# Designing a nanobody against ribosomal protein uS15

The helical site on Bacteroidota uS15, a small ribosomal subunit protein, mixes exposed hydrophobic side chains with arginines, lysines and neutral polar groups. A binder must cover the greasy surface while leaving the polar groups either solvated or paired.

Target sequence: MPRDENFGKLKKQKKMPLTKEKKAEVINNFGGKATNTGSIEGQIALLTERISQISSHLQVNKKDFSTHRGLMQLVGKRKRLLNYMQKHNLTGYRQLIEKLGLRK

Starting nanobody (VHH, 121 residues): ELQLVESGGGLVQAGGSLTVSCAASGSISSVYLMGWSRQAPGKERELVAEILKGGRTNYADTVKGRFTISRDNAKNTLYLQMNSLKPEDTAMYYCAALGPSRRRGPLEDYWGQGTQVTVSG

The predicted pose of the binder on its target:
């Protein structure tokens, strides 16, 4: 987007999405380049970082379900992408789950 | 390592009822969030219902008033009671748990293999 006009209208929402800088960092570490946001490895890495941020918050605020709606949906999406990768690129799958610290 | 095994799926006529169960291999009393998701052929997996450790529940709009999620910590089992079933409820139903890790860090997710529910019109 050549223009950012989201000012003053944003409502306080659930856990904020990843920042542009953080997205670029994650993609760079797992997808090769900061612009490689479409790779399955990059998508899984971004989901993992977002899930980690929400999970860490929930461990402190165990009763505050309304702040972190959608966590199970994010986890389910990551599982689907991991299953796809496991079926179609087992070597890449094993390397990615080890790098991200995920269970097999 | 928490293992989840779904059961109770089958064929049921529209308007009928069915309960699916999810047996866990260990204690679920400390699991933060459990839930049911479903996936019909050619569609994306969608969340159906979830229940927090403290008992708070949440449902997809498409099943509110018809489905009831519950958990029995003594039996380490999660249930989904499905009433007024429609052909659109036909799907593979997956149990999931998002609970304390065996190690420090993010909550770990656990998934079952699914149980098929087929609703004939």
């Amino acid at each position: 987007m050549p223009r950012d006009e989201n000012f003053g209208k944003l409502k306080k929402q659930k856990k904020m999405p990843l920042t542009k800088e953080k997205k670029a960092e994650v993609i760079n570490n797992f997808g090769g380049k900061a612009t490689n946001t479409g790779s399955i490895e990059g998508q899984i890495a971004l989901l993992t970082e977002r899930i980690s941020q929400i999970s860490s918050h929930l461990q402190v605020n165990k009763k505050d379900f309304s702040t972190h709606r959608g966590l199970m949906q994010l986890v389910g999406k990551r599982k689907r992408l991991l299953n796809y990768m496991q079926k179609h690129n087992l070597t890449g799958y094993r390397q990615l789950i080890e790098k991200l610290g995920l269970r097999k | 390592e928490l293992q989840l095994v779904e059961s109770g799926g089958g064929l049921v006529q529209a308007g009928g009822s069915l309960t699916v169960s999810c047996a866990a291999s260990g204690s679920i009393s400390s699991v933060y969030l459990m839930g049911w998701s479903r996936q019909a052929p050619g569609k994306e997996r969608e969340l159906v219902a979830e229940i927090l450790k403290g008992g708070r529940t949440n449902y997809a709009d498409t099943v509110k008033g018809r489905f009831t999620i519950s958990r029995d910590n003594a039996k380490n089992t999660l249930y989904l009671q499905m009433n007024s079933l429609k052909p659109e409820d036909t799907a593979m139903y997956y149990c999931a748990a998002l609970g304390p890790s065996r190690r420090r860090g993010p909550l770990e997710d656990y998934w079952g293999q699914g149980t098929q529910v087929t609703v004939s019109g």

All structures and binding effects here are computed, not measured. Numbering runs sequentially along each chain and follows no antibody scheme. Each mutant is built on and compared with the current lead, initially the starting design.

## CDR3 and its neighbours along the target helices

Note on L107T/Y110D: predicted binding goes down sharply. In the current lead, CDR3 Leu107 rests on target Ser55 and Gln59, and Tyr110 lies against target Arg103. The mutant has no reliably modelled pose. Both replacements are smaller and more polar, so lost packing is a plausible cause, but their effects cannot be separated.

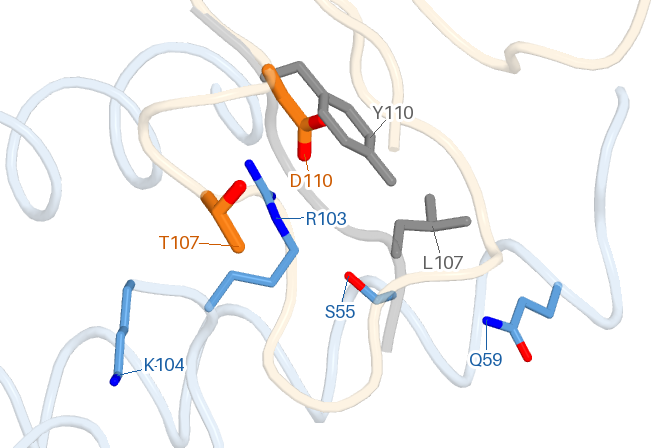
L107T/Y110D is overlaid on the earlier pose, with old side chains gray, new ones orange, and target Ser55, Gln59, Arg103 and Lys104 blue. Dashes in these pictures mark polar contacts in a single prediction; a bond that most other predictions lack is treated as absent in the text.

The R56M/A96Y/P106S mutant's predicted affinity for the target decreases greatly. Beforehand, CDR2 Arg56 touches target Phe65, while CDR3 Ala96 and Pro106 meet target Met72 and Ser52, respectively. No dependable placement emerges afterwards. Tyrosine may be too bulky for the alanine's space, although either accompanying edit could contribute.

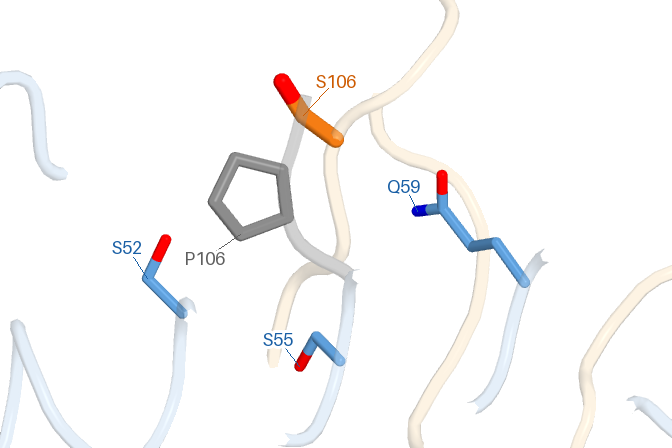
P106S is overlaid on the earlier pose beside target Ser52, Ser55 and Gln59.

If G105R/P106I is made, the binder is expected to bind about equally well. The backbone hydrogen bond from binder position 105 moves from target Gln59 to Ser56, and Ile106 retains the proline's contact with target Ser52 while reaching Ser55. This part of CDR3 seems to accommodate different side chains. The starting design remains the current lead.

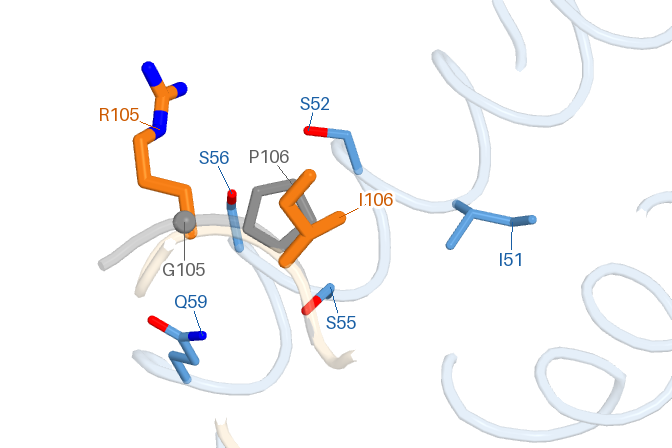
G105R/P106I is shown with target Ile51, Ser52, Ser55, Ser56 and Gln59.

According to the prediction, the G99R mutant binds better than the current lead. Neither glycine nor arginine at this CDR3 position holds a lasting target contact. Elsewhere, binder Asn58 gains contact with target Arg69, and binder Pro106 leaves target Ser52. The benefit may be indirect, since replacing glycine restricts the shapes a loop can take. G99R is carried forward.

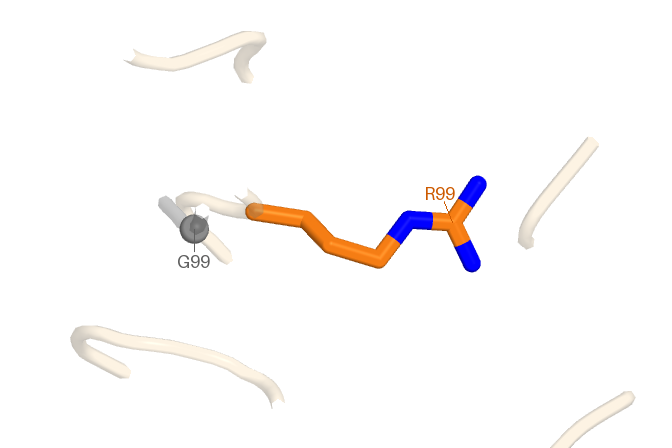
G99R is shown with no target residue near enough to draw.

For binding to the target, G105R is predicted to be neutral. Binder Gly105 now lacks a consistent partner, and arginine only grazes target Ser52 and Leu100 through Leu102. Binder Pro106 and Leu107 gain contacts with target Ser52 and Leu71, while binder Asn58 and Glu108 lose packing against target Arg69 and Arg103. These changes may cancel, and the edit is not kept.

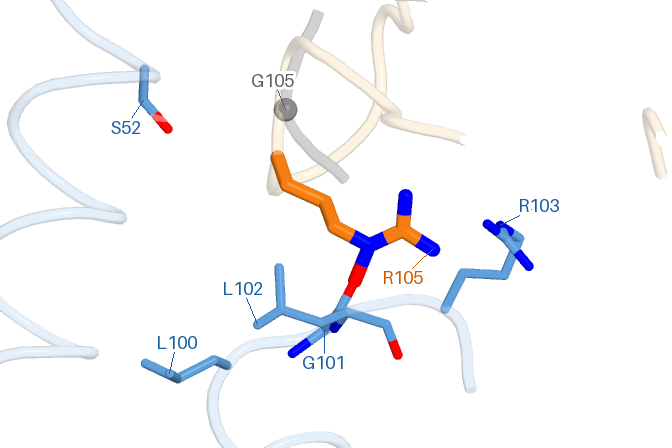
G105R is shown with target Ser52, Leu100, Gly101, Leu102 and Arg103.

Should the binder carry R104M, its modelled affinity will hold steady. CDR3 Arg104 leans on target Gly101, whereas methionine just brushes target Gln59. Binder Glu50 gains a hydrogen bond to target His68 as binder Asn58 leaves target Arg69. The positive charge at position 104 appears dispensable, but the current lead stands.

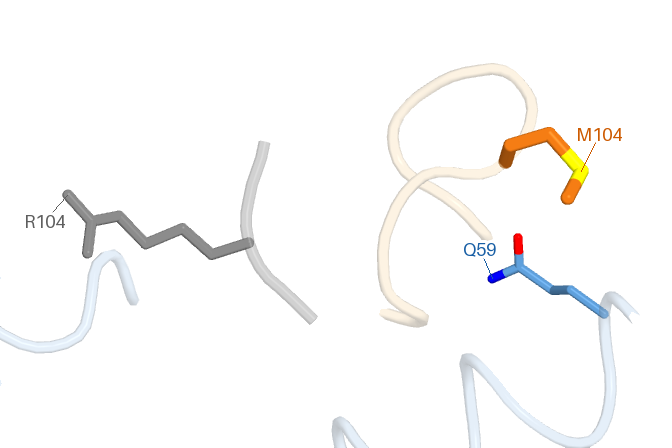
R104M is shown near target Gln59, with the old binder overlaid on the new pose.

## The CDR3 base and tip

Note on L52V/D109S/Y110D: predicted binding goes down. CDR2 Val52 still touches target His68, as leucine does. CDR3 Ser109 preserves the contact with target Val75 and the backbone hydrogen bond to target Arg103, but loses the aspartate's salt bridge to target Arg78. Binder Asp110 replaces tyrosine packing with a salt bridge to target Arg103.

The pose shifts, and framework Trp111 leaves target Val75 and Lys79. The new charge pair and added contacts at binder Pro106 and Leu107 apparently fail to compensate, though no single edit can be blamed.

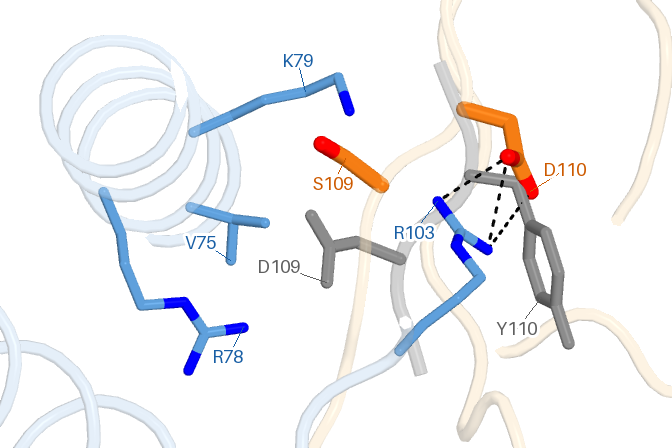
D109S/Y110D is shown with target Val75, Arg78, Lys79 and Arg103.

The R104Y mutant's predicted affinity for the target is maintained. The arginine's contact with target Gly101 gives way to glancing tyrosine contacts with target Gln59 and Lys62. Binder Leu107 gains a backbone hydrogen bond to target Ser55, while binder Asn58 loses target Arg69. The ring probably buries too little surface to help, and it is not retained.

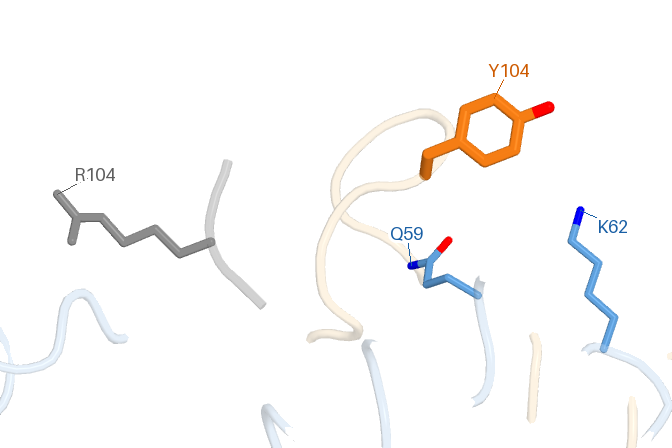
R104Y is shown near target Gln59 and Lys62, with the old binder overlaid on the new pose.

If G105R/P106L is made, the binder is predicted to bind about as well as before. Binder Arg105 reaches target Ser56, where glycine has no regular partner. Leu106 gives up the proline's contact with target Ser55 and only skims target Gln59 and Gly101. This looks like an even trade, and the current lead is unchanged.

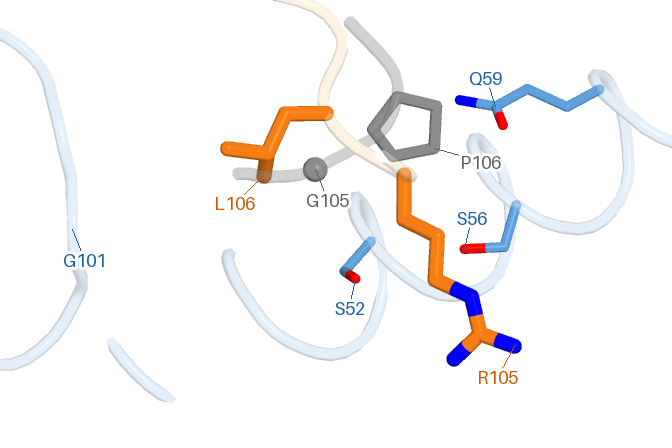
G105R/P106L is shown with target Ser52, Ser56, Gln59 and Gly101, with the old binder overlaid on the new pose.

## The loops around target His68 and Met72

According to the prediction, the L33G/L52V/D109A mutant binds far worse than the current lead. The edits trim CDR1 Leu33, which covers target Met72, CDR2 Leu52, which meets target His68, and CDR3 Asp109, which pairs with target Arg78. The mutant cannot be placed with confidence. Removing hydrophobic bulk and a salt bridge together is a likely explanation, with each edit's share unknown.

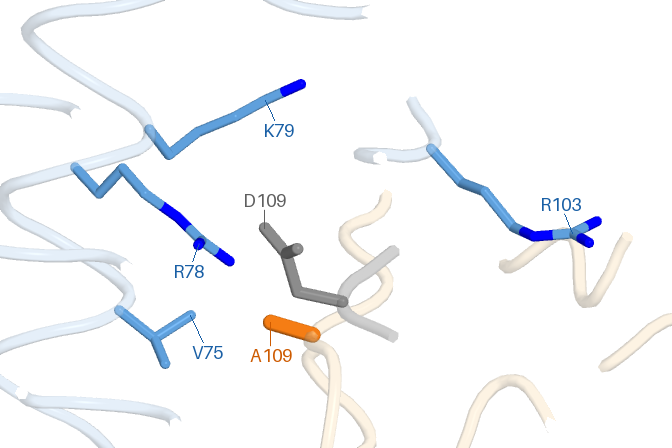
D109A is shown with target Val75, Arg78, Lys79 and Arg103.

For binding to the target, Y32F/E50T is computed to be neutral. CDR1 Tyr32 touches and hydrogen-bonds to target His68. Phenylalanine lacks the hydroxyl and, in a shifted pose, settles against target Leu58 and Leu71. In CDR2, the loosely engaged Glu50 becomes a threonine that hydrogen-bonds to target His68 and contacts Met72. The histidine may simply be exchanging polar partners. The pair is not adopted.

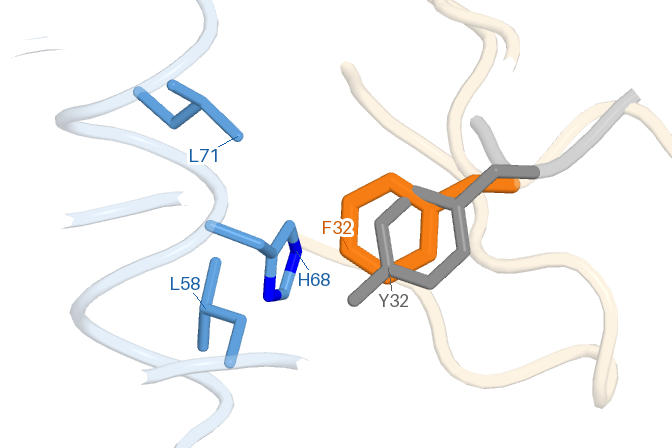
Y32F is shown with target Leu58, His68 and Leu71.

Should the binder carry P106Y, its predicted affinity will stay about level. Proline lies on target Ser55, while tyrosine meets target Gly101 in an altered pose. Binder Glu50 and Asn58 gain hydrogen bonds to target His68, but some packing against target Arg69 and Arg103 is lost, and framework Arg45 approaches target Arg80. Repulsion between these arginines may help offset the gains. Proline stays in the current lead.

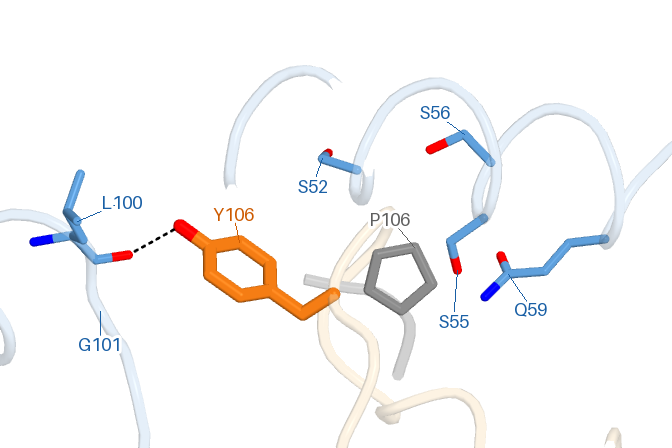
P106Y is shown with target Ser52, Ser55, Ser56, Gln59, Leu100 and Gly101.

Note on R56Y/A96D/P106S: predicted binding goes down steeply. The original residues touch target Phe65, Met72 and Ser55, respectively, and the mutant yields no trustworthy pose. Burying aspartate against methionine should be costly. Both replacements of binder Ala96 fit a need for something small and nonpolar, but both come with P106S and an edit to binder Arg56, so this remains an inference.

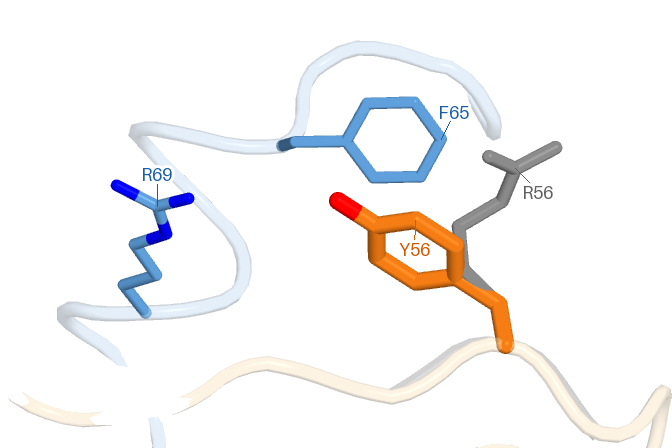
R56Y is overlaid on the earlier pose beside target Phe65 and Arg69.

## CDR3 and CDR1 from target Gln59 to Leu71

The P100W/G105R/P106L mutant's predicted affinity for the target increases. CDR3 Pro100 has no persistent partner, but tryptophan spreads across target Ser55 and Gln59. Binder Arg105 finds no stable contact, Leu106 only grazes target Gly101, and Glu108 loses packing against target Arg103. Because G105R/P106L alone is neutral on the same lead, P100W is the likely source of the gain, perhaps through the surface its broad ring covers. All three edits are carried forward.

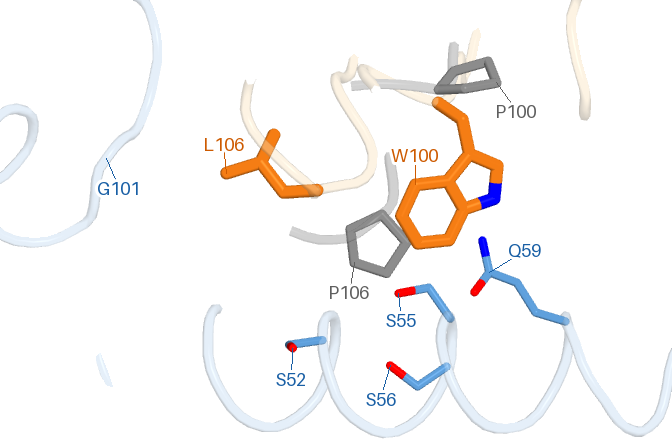
P100W/P106L is shown with target Ser52, Ser55, Ser56, Gln59 and Gly101.

If R99G/W100I/R104N is made, the binder is expected to bind much worse. The edits remove the ring lying on target Ser55 and Gln59, along with the Arg104 side chain that hydrogen-bonds to the target Gly101 backbone and touches target Arg103. They also restore glycine at binder position 99. No convincing pose results, plausibly because a looser loop now carries a smaller anchor.

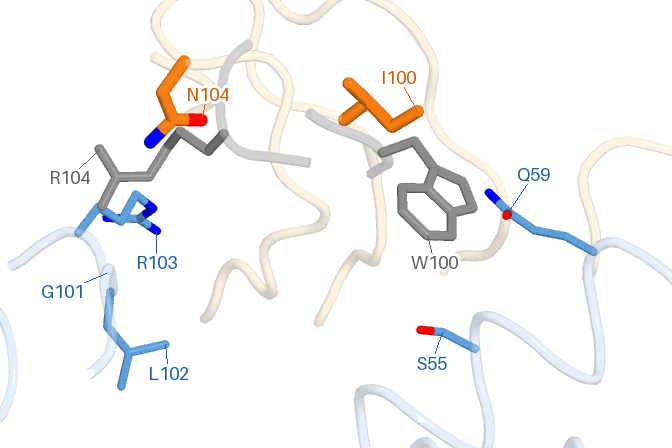
W100I/R104N is overlaid on the earlier pose beside target Ser55, Gln59, Gly101, Leu102 and Arg103.

According to the prediction, the Y32F/E108L mutant binds better than the current lead. Binder Phe32 gives up the hydrogen bond to target His68 but stays against it and adds target Leu71. CDR3 Glu108 scarcely reaches target Arg103, and leucine has no regular partner.

Elsewhere, binder Glu50 engages target Arg69 through packing and a hydrogen bond to its backbone. Binder Glu1 and Tyr110 release target Arg103, and the Asp109 backbone switches from that residue to target Lys104. A more hydrophobic fit at position 32 may help, but Y32F is neutral alongside E50T, so the credit belongs to the pair. Both edits are kept.

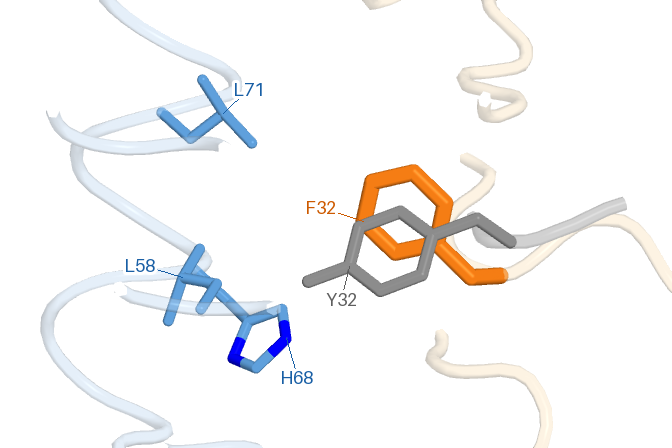
Y32F is shown beside target Leu58, His68 and Leu71.

For binding to the target, R104N is predicted to be beneficial. Binder Arg104 now makes a backbone hydrogen bond to target Gln59. Asparagine has no lasting contact, and neighbouring Arg105 takes over that bond, while binder Leu98 leaves target Val75. These contacts offer no clear reason for the gain. Asparagine may suit the local turn, a benefit not seen with methionine or tyrosine on an earlier lead. R104N is carried forward.

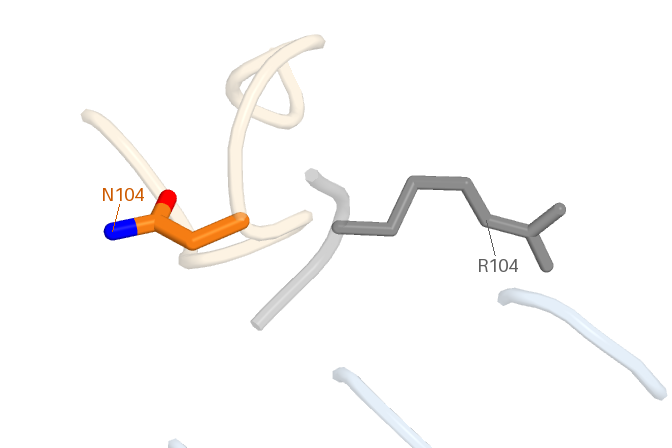
R104N is shown with the old binder overlaid on the new pose and no target residue near enough to draw.

Should the binder carry L98V, its predicted affinity will fall sharply. CDR3 Leu98 sits against target Leu71 and Met72, whereas valine touches target Met72 and Val75. Binder Leu33 loses target His68, and binder Glu50 loses its hold on target Arg69. New contacts at binder Phe32, Leu33 and Leu107 do not make up the difference. The shorter, beta-branched valine probably fills this spot poorly and disturbs the surrounding fit. Leucine stays.

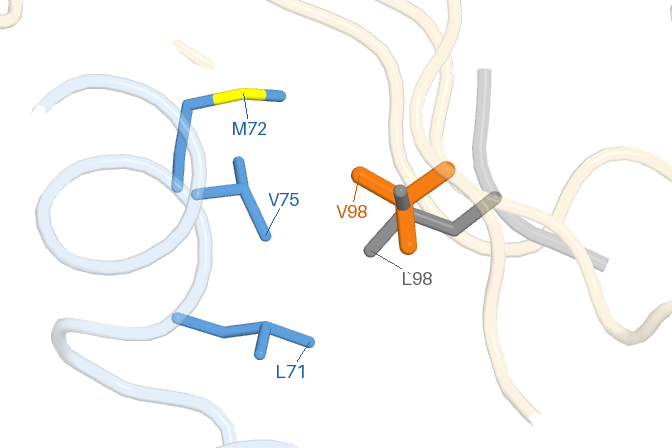
L98V is shown with target Leu71, Met72 and Val75.

## The whole interface

The best design overall carries Y32F/G99R/P100W/R104N/G105R/P106L/E108L. Its interface is confidently modelled, and it is predicted to bind far better than the starting nanobody.

Final sequence: ELQLVESGGGLVQAGGSLTVSCAASGSISSVFLMGWSRQAPGKERELVAEILKGGRTNYADTVKGRFTISRDNAKNTLYLQMNSLKPEDTAMYYCAALRWSRRNRLLLDYWGQGTQVTVSG

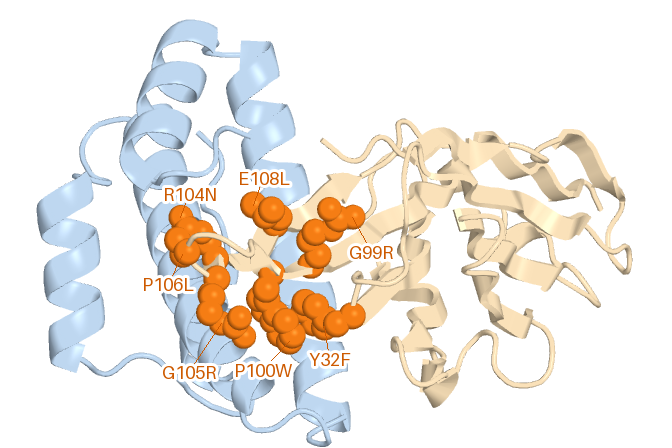
The final complex is shown with the target pale blue, the binder pale orange, and side chains that differ from the start as orange spheres.

The predictions favor a hydrophobic centre over target His68, Leu71 and Met72, built from binder Phe32, Leu33, a small Ala96 and, most clearly, leucine at position 98. Binder Leu47, Leu52 and Arg56 extend the cover toward target Arg69 and Phe65. On the flanks, they favor a broad aromatic at binder position 100 beside target Ser55, Leu58 and Gln59, an acidic residue at 109 opposite target Arg78, and Trp111 over target Val75 and Lys79.

Within CDR3, the predictions prefer arginine to glycine at 99 and asparagine to arginine at 104, possibly for loop shape, while 105 and 106 accept several side chains. They argue against shortening Leu98 to valine. With less certainty, because those edits come in groups, they also disfavor bulk or charge at 96, stripping Leu33 or Trp100, making Leu107 and Tyr110 small and polar, and removing the charge of Asp109.